# Reading a Helical Interface, One Mutation at a Time

How do you hold on to a surface that is mostly greasy but dotted with acids? This site on the target offers leucines, a methionine, a tyrosine and a proline-containing loop, which call for well-fitted nonpolar side chains. Among them sit aspartates and a glutamate, which call for positive charge, and stretches of loop backbone that can take hydrogen bonds. A binder has to satisfy all three demands with side chains that don't crowd one another.

The target is the Holliday junction DNA helicase RuvB from Bacillales, possibly a single domain of it. The binder is a small protein of three helices. Every structure and every effect on binding described here is a computed estimate from models; none has been tested in the laboratory.

Target sequence: MTEGLAREALTLLQVDPRGLDTIDQRLLTTIIASFRGGPVGLDTIAASIGEERETIEDMQEPYLLQIGFLQRTPRGRLVTDAAYEHLGLTKSE

Starting binder sequence: SRRRAILREAERILRDARRLAARVRGRVPPSMREAVSEIFQLGIEAIEFSLSVLREILDEDSEEAARLREYLLYRIRRTYEKLERVADLILRRL

This is the structural model for those sequences.
Amino acid sequence: MTEGLAREALTLLQVDPRGLDTIDQRLLTTIIASFRGGPVGLDTIAASIGEERETIEDMQEPYLLQIGFLQRTPRGRLVTDAAYEHLGLTKSE
Amino acid sequence: SRRRAILREAERILRDARRLAARVRGRVPPSMREAVSEIFQLGIEAIEFSLSVLREILDEDSEEAARLREYLLYRIRRTYEKLERVADLILRRL
């Protein structure tokens, strides 16, 4: 298979072994990069990634909570160690 | 019950994904087979993981669990649709 065809196929597939889609990945990486992994409020997250709060609350958040990549606290949402490990990222100092 | 129907559908999709991968692998030249297998395995692994999560919550009675089961099936279907598009892309280039 040519490199170009393989790249087209991977772009079209856009899957992650834990089932993360592009919005899931943007949500987690934005919290990590812009908010040091949280805690951060859902409205702020939505604004930062350009998505509706309702969409995140109804679609991404329940899945990420269930698989242990996101956590709710009284002060907002936190990204978990499991998510850092999955994304190959390290916590900022 | 609806939760059992969701599980059966998700399991059928996984079988269909595996059959699709085998079909494409059988139609491409030997030089392409490893790459094709690796690409399809990414999609199959994503379906397998979502199915494992579905099984974890299968017996939960909350409305939240019911919605999440529907969403997991939706994600599984979307991944399979992407695998079909990948299959079409690869086979058209032969």

In the starting model, binder helices 2 and 3 make the interface. Helix 2 runs from M32, near the target's M1, to I57, near the target's Q66. Helix 3 runs from L68, by the target's Y63, to R93, by the target's E8. The template is the best design so far, and mutations are carried forward only when the result is predicted to be better.

## Round 1: Positions 32 and 49

What happens on helix 2 if M becomes F at position 32 and F becomes L at position 49? Together they are predicted to impair binding, so the template stays. Before, M32 touches the target's M1, while F49 lies against R18 and I67 of the target. Afterwards the model offers no trustworthy placement for either new side chain. Leucine is smaller than phenylalanine and may fill the space at position 49 less well, but the pair can't be separated.

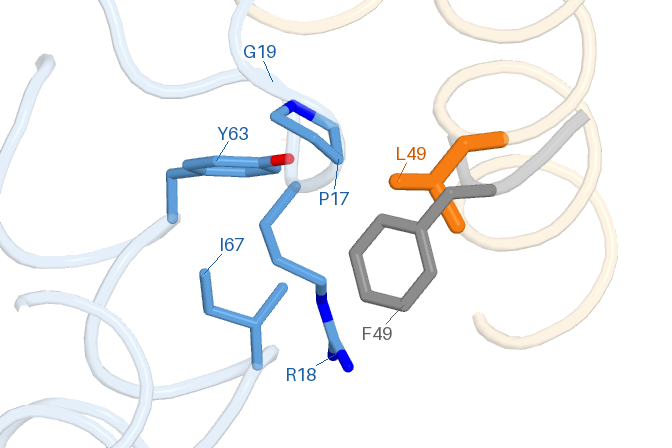
F to L at position 49, with the old side chain in gray, the new one in orange and the target's P17, R18, G19, Y63 and I67 in blue. These views use one predicted model apiece and draw its polar contacts as dashes; the description keeps to bonds found in a majority of the models.

## Round 2: Position 72

Can helix 3 take a much larger side chain, L to W at position 72? The result is a large predicted loss, and the template is unchanged. L72 rests against the target's Y63; with tryptophan, the model no longer settles on a reliable pose. This mutation stands alone, so the loss belongs to it. Tryptophan's extra bulk probably doesn't fit here.

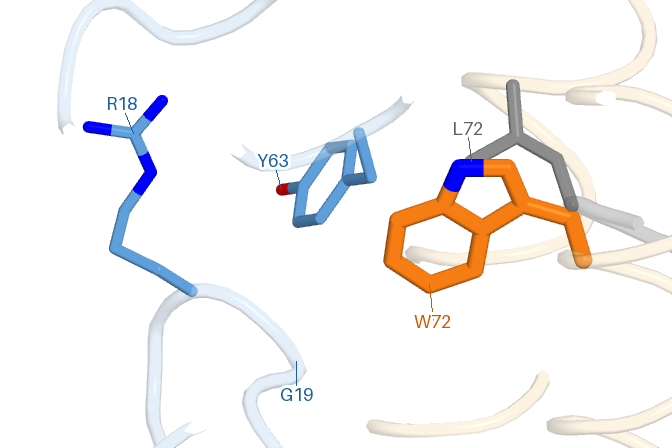
L to W at position 72, shown with the target's R18, G19 and Y63.

## Round 3: Positions 32 and 82

What if M becomes V at position 32 on helix 2, and K becomes W at position 82 on helix 3? The predicted effect is negative, and the template holds. V32 still meets the target's M1. W82 leaves the target's L13 for Q14 and V15, and the neighboring binder residue L83 loses its own contact with L13. A46 picks up the target's P17, which evidently doesn't compensate. The bulk of tryptophan may be what disturbs this corner, though V32 could contribute.

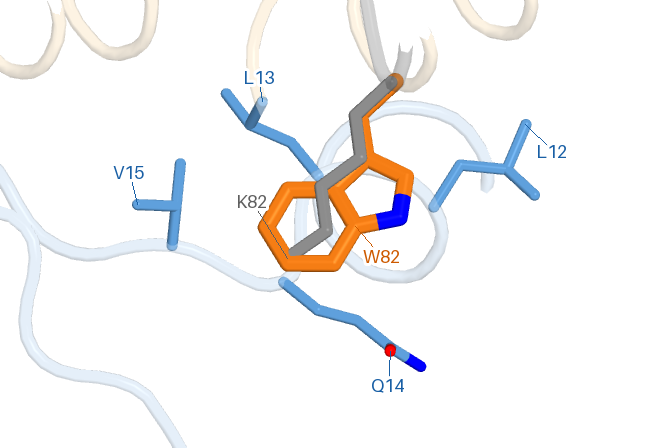
K to W at position 82, shown with the target's L12, L13, Q14 and V15.

## Round 4: Position 57

Does trimming one carbon matter, I to V at position 57 near the end of helix 2? No real change is predicted, so the template is kept. Both side chains touch the target's Q66. The model also shows the binder's E56 hydrogen-bonding to Q66, and a salt bridge inside the binder between E64 and R72. Valine is nearly as greasy as isoleucine, which may be why so little changes.

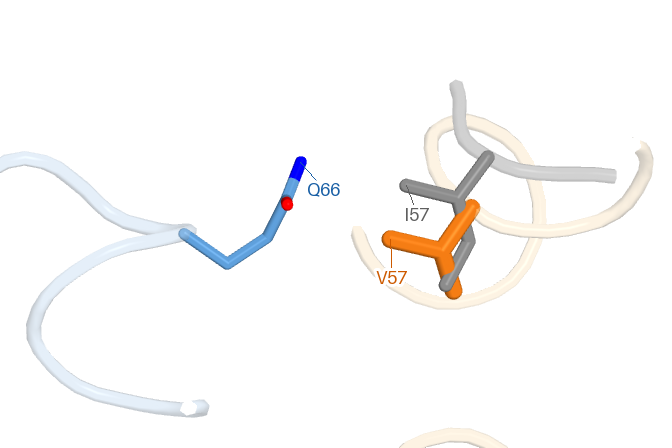
I to V at position 57, shown with the target's Q66.

## Round 5: Positions 19, 26 and 85

What do two mutations on helix 1, R to E at position 19 and G to A at position 26, do alongside R to E at position 85 on helix 3? Binding is predicted to stay about level, and the template remains. Positions 19 and 26 have no lasting contact with the target before or after, which may explain their small effect. At position 85, arginine only grazes the target's L12, while glutamate sits more firmly against it. Small effects could still be canceling out.

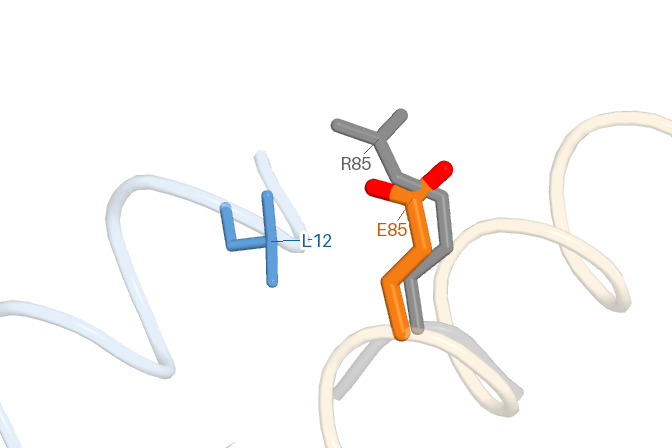
R to E at position 85, shown with the target's L12.

## Round 6: Position 46

What does a proline do in helix 2, A to P at position 46? It brings a large predicted gain, and P46 joins the template. The contacts don't account for the size of it. Both alanine and proline touch the target's V15, the binder's I39 gives up the target's L10, and the E64–R72 salt bridge forms within the binder. The mutation is alone, so the credit is its own even though the cause stays open.

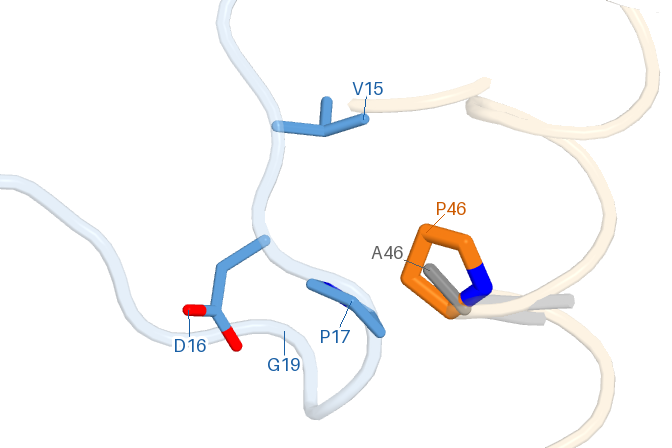
A to P at position 46, shown with the target's V15, D16, P17 and G19.

## Round 7: Positions 57, 83 and 90

Now I to V at position 57 returns, joined on helix 3 by L to E at position 83 and I to G at position 90: how does the trio fare? It is predicted to impair binding, and the template stands. V57 keeps the target's Q66. L83 had rested on the target's L13, but E83 only brushes L12. Position 90 stays at the edge of L5, and the binder's L89 loses the target's A9. Putting a charge where a greasy side chain met leucine is a likely cause, but G90 may share the blame.

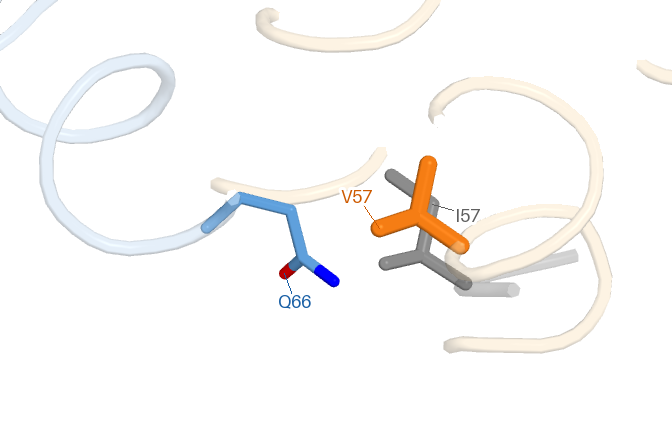
I to V at position 57, shown with the target's Q66.

## Round 8: Positions 49, 75 and 82

How does the interface respond to F to Q at position 49, R to F at position 75 and K to T at position 82? A large predicted loss follows, leaving the template as it was. F49 had covered the target's R18 and I67, and K82 had touched L13. R75 had done three jobs: a hydrogen bond to the backbone of the target's G19, a salt bridge with D24 and contact with Y63. None of the replacements is placed with confidence. Phenylalanine can't form that salt bridge, a plausible part of the loss.

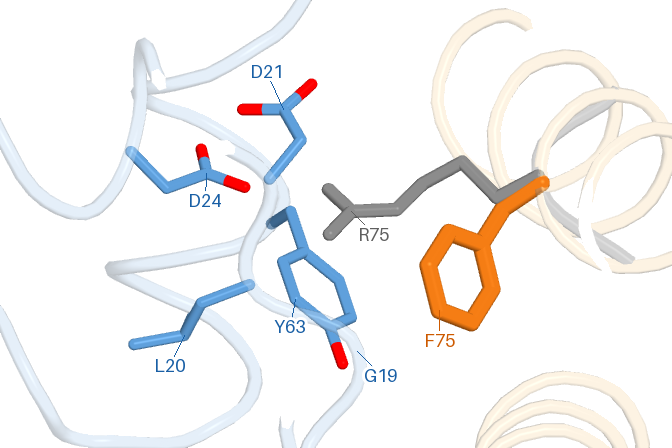
R to F at position 75, laid onto the earlier design's pose, with the target's G19, L20, D21, D24 and Y63.

## Round 9: Positions 35, 42 and 71

What if helix 2 gains charge, A to E at position 35 and L to K at position 42, while helix 3 swaps Y to L at position 71? Binding is predicted to improve greatly, and all three mutations enter the template. E35 now reaches the target's M1 and K42 settles on L10. L71 keeps M59 but trades Y63 for P62. Around them, the binder's Y74 meets M59, R75 adds a hydrogen bond to the backbone of M59, and R78 pairs with D21. E64 and L68 lose some contacts. The added contacts may explain the gain, but no single mutation can claim it.

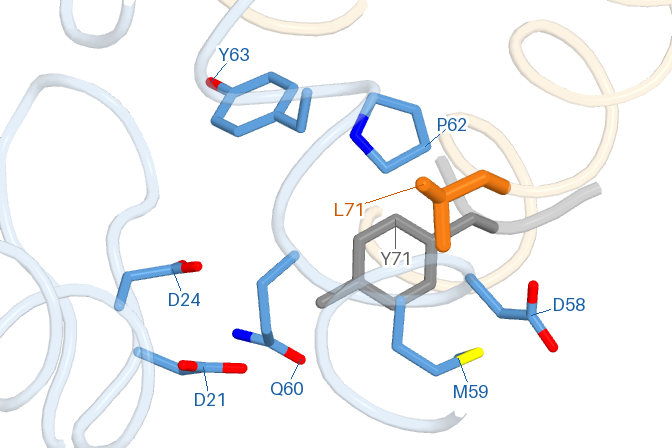
Y to L at position 71, shown with the target's D21, D24, D58, M59, Q60, P62 and Y63.

## Round 10: Positions 50 and 79

Can two small polar residues do more, with S to Q at position 50 on helix 2 and T to I at position 79 on helix 3? The pair gives a clear predicted gain, and the template takes both. S50 and T79 are only marginally in contact with the target. Q50 sits against Y63 and I79 against V15, while the binder's P46 now also meets P17. Longer or greasier side chains probably cover more of the target here, though the two shares are unknown.

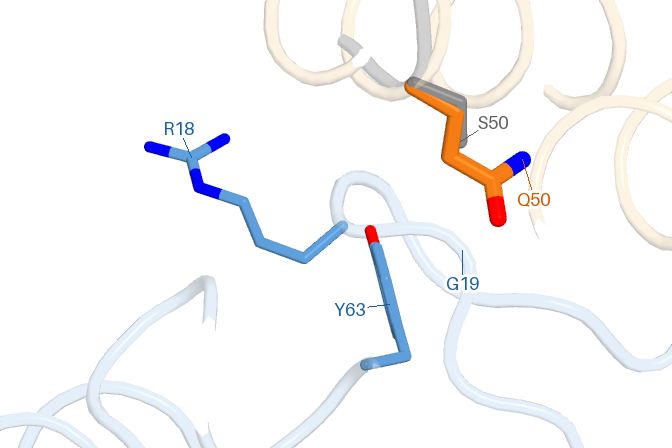
S to Q at position 50, shown with the target's R18, G19 and Y63.

## Round 11: Positions 53 and 75

What follows from V to Y at position 53 on helix 2 and R to V at position 75 on helix 3? The predicted effect is strongly negative, and the template is not replaced. V53 lies at the fringe of the target's Q66 and I67. R75 holds the backbone of G19 and M59, the acid D24 and the ring of Y63. Neither new side chain gets a dependable pose. Valine has no charge to offer D24, a likely contributor, though Y53 may also do harm.

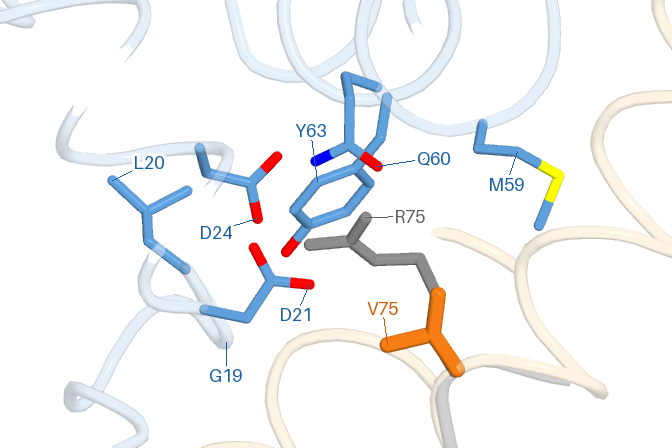
R to V at position 75, laid onto the earlier design's pose, with the target's G19, L20, D21, D24, M59, Q60 and Y63.

## Round 12: Positions 46 and 50

Suppose helix 2 changes P to Q at position 46 and Q to E at position 50: does the interface hold? Binding is predicted to be far weaker, so the template stays put. Q46 keeps the target's V15, swaps P17 for G19 and gains a hydrogen bond to the backbone of D16. E50 still touches Y63. Elsewhere, though, the binder's E45 loses P17, R75 loses the backbone of M59 and I79 loses V15. The new hydrogen bond probably doesn't repay those losses.

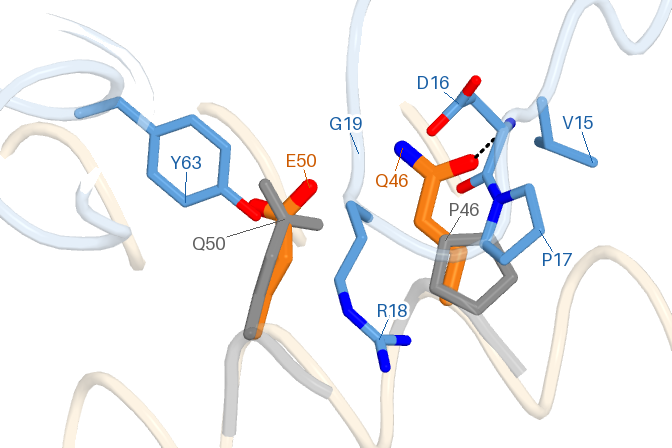
P to Q at position 46 and Q to E at position 50, shown with the target's V15, D16, P17, R18, G19 and Y63.

## Round 13: Positions 75 and 78

What if two arginines on helix 3 go, R to E at position 75 and R to Q at position 78? This is another large predicted loss, and the template survives. R78 has no steady target contact in the template, whereas R75 bonds to the backbone of G19 and M59, pairs with D24 and touches Y63. The model can't place either replacement securely. Glutamate at position 75 would bring negative charge toward D24, and repulsion is a reasonable inference.

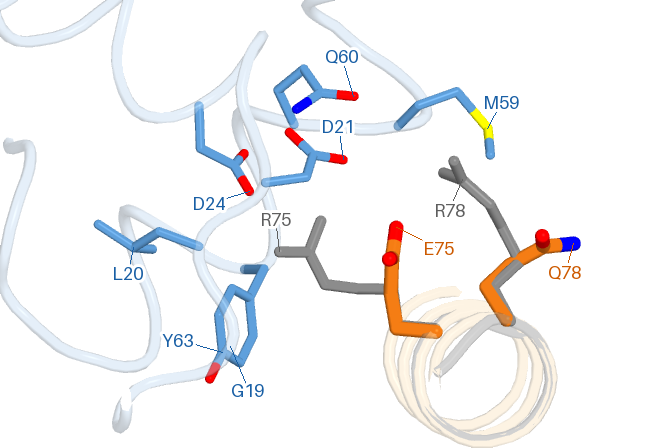
R to E at position 75 and R to Q at position 78, laid onto the earlier design's pose, with the target's G19, L20, D21, D24, M59, Q60 and Y63.

## Round 14: Positions 83 and 85

How much do L to M at position 83 and R to E at position 85 matter, both on helix 3? Hardly at all, by prediction, and the template goes on unaltered. L83 rests on the target's L13 and R85 on L12; M83 and E85 each keep only a light touch on the same residues. Methionine is still greasy, which may help position 83 tolerate the swap.

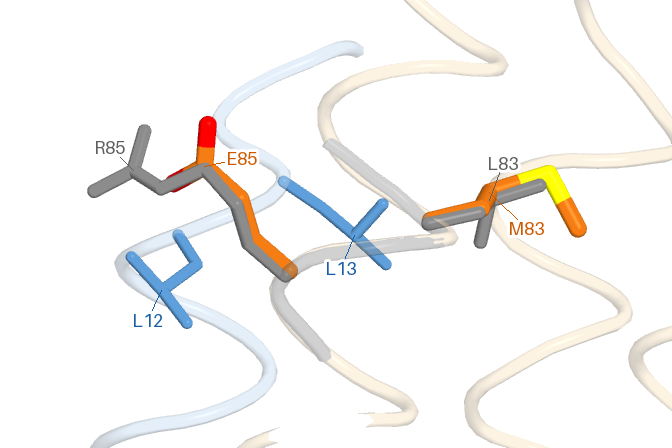
L to M at position 83 and R to E at position 85, shown with the target's L12 and L13.

## Round 15: Positions 56 and 79

Does it matter if E becomes Q at position 56 on helix 2 and I becomes K at position 79 on helix 3? The prediction is close to a tie, and the template is retained. Position 56 stays at the margin of the target's Q66. K79 moves from V15 to G19, the binder's K42 shifts from L10 to V15, and K82 gains a hydrogen bond to Q14. Against that, P46 loses both V15 and P17. Gains and losses may roughly balance.

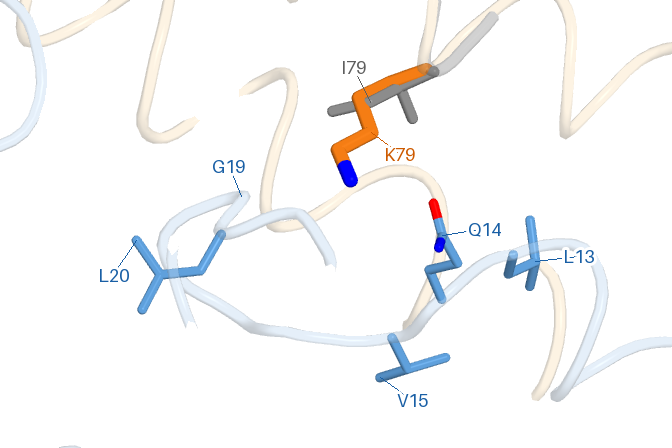
I to K at position 79, shown with the target's L13, Q14, V15, G19 and L20.

## Round 16: Position 89

Can a lysine stand in for a leucine near the end of helix 3, L to K at position 89? Binding is predicted to be essentially unchanged, so the template keeps L89. Leucine touches the target's L5, E8, A9 and L12. Lysine gives up A9 but keeps the others and forms a salt bridge with E8. That charge pairing may make up for the lost greasy contact.

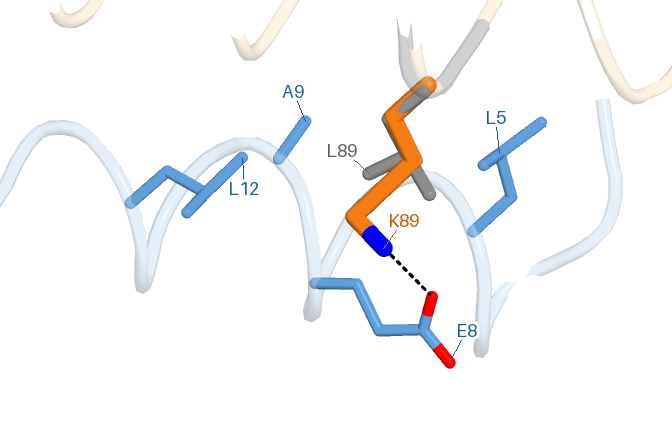
L to K at position 89, shown with the target's L5, E8, A9 and L12.

## The design that stands

The best design is the template from round 10, carrying E35, K42, P46, Q50, L71 and I79. It is predicted to bind far better than the start, with a confidently modeled interface.

Final binder sequence: SRRRAILREAERILRDARRLAARVRGRVPPSMREEVSEIFQKGIEPIEFQLSVLREILDEDSEEAARLRELLLYRIRRIYEKLERVADLILRRL

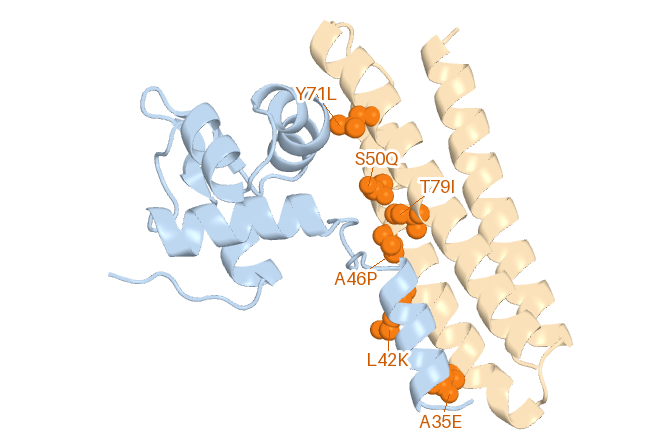
The whole final complex, with the target in pale blue, the binder in pale orange and the side chains that differ from the start as orange spheres.

## What this target wants from a binder

The predictions favor an arginine at position 75, facing the target's D24, Y63 and the backbone of G19 and M59. Phenylalanine, valine and glutamate there all coincide with large predicted losses, though always with other mutations present. Position 72, against Y63, favors leucine, and tryptophan alone is strongly disfavored.

On helix 2, proline at position 46 has the clearest support, since it was tested alone. Phenylalanine at position 49, near R18 and I67, looks worth keeping, although both replacements came in company. Q50 arrived in a favorable pair, as did I79, yet lysine at position 79 costs little. E35, K42 and L71 are best kept as a set, because their shares are unknown.

Toward the target's L12 and L13, a greasy residue at position 83 seems safer than an acid, and lysine at position 82 safer than tryptophan or threonine, again with doubt from shared rounds. Position 89 accepts leucine or lysine, the latter answering E8. Positions 57 and 85 look forgiving.

What the predictions advise against is oversized side chains in tight spots, acids facing the target's acids, and trading away R75 for anything without its positive charge.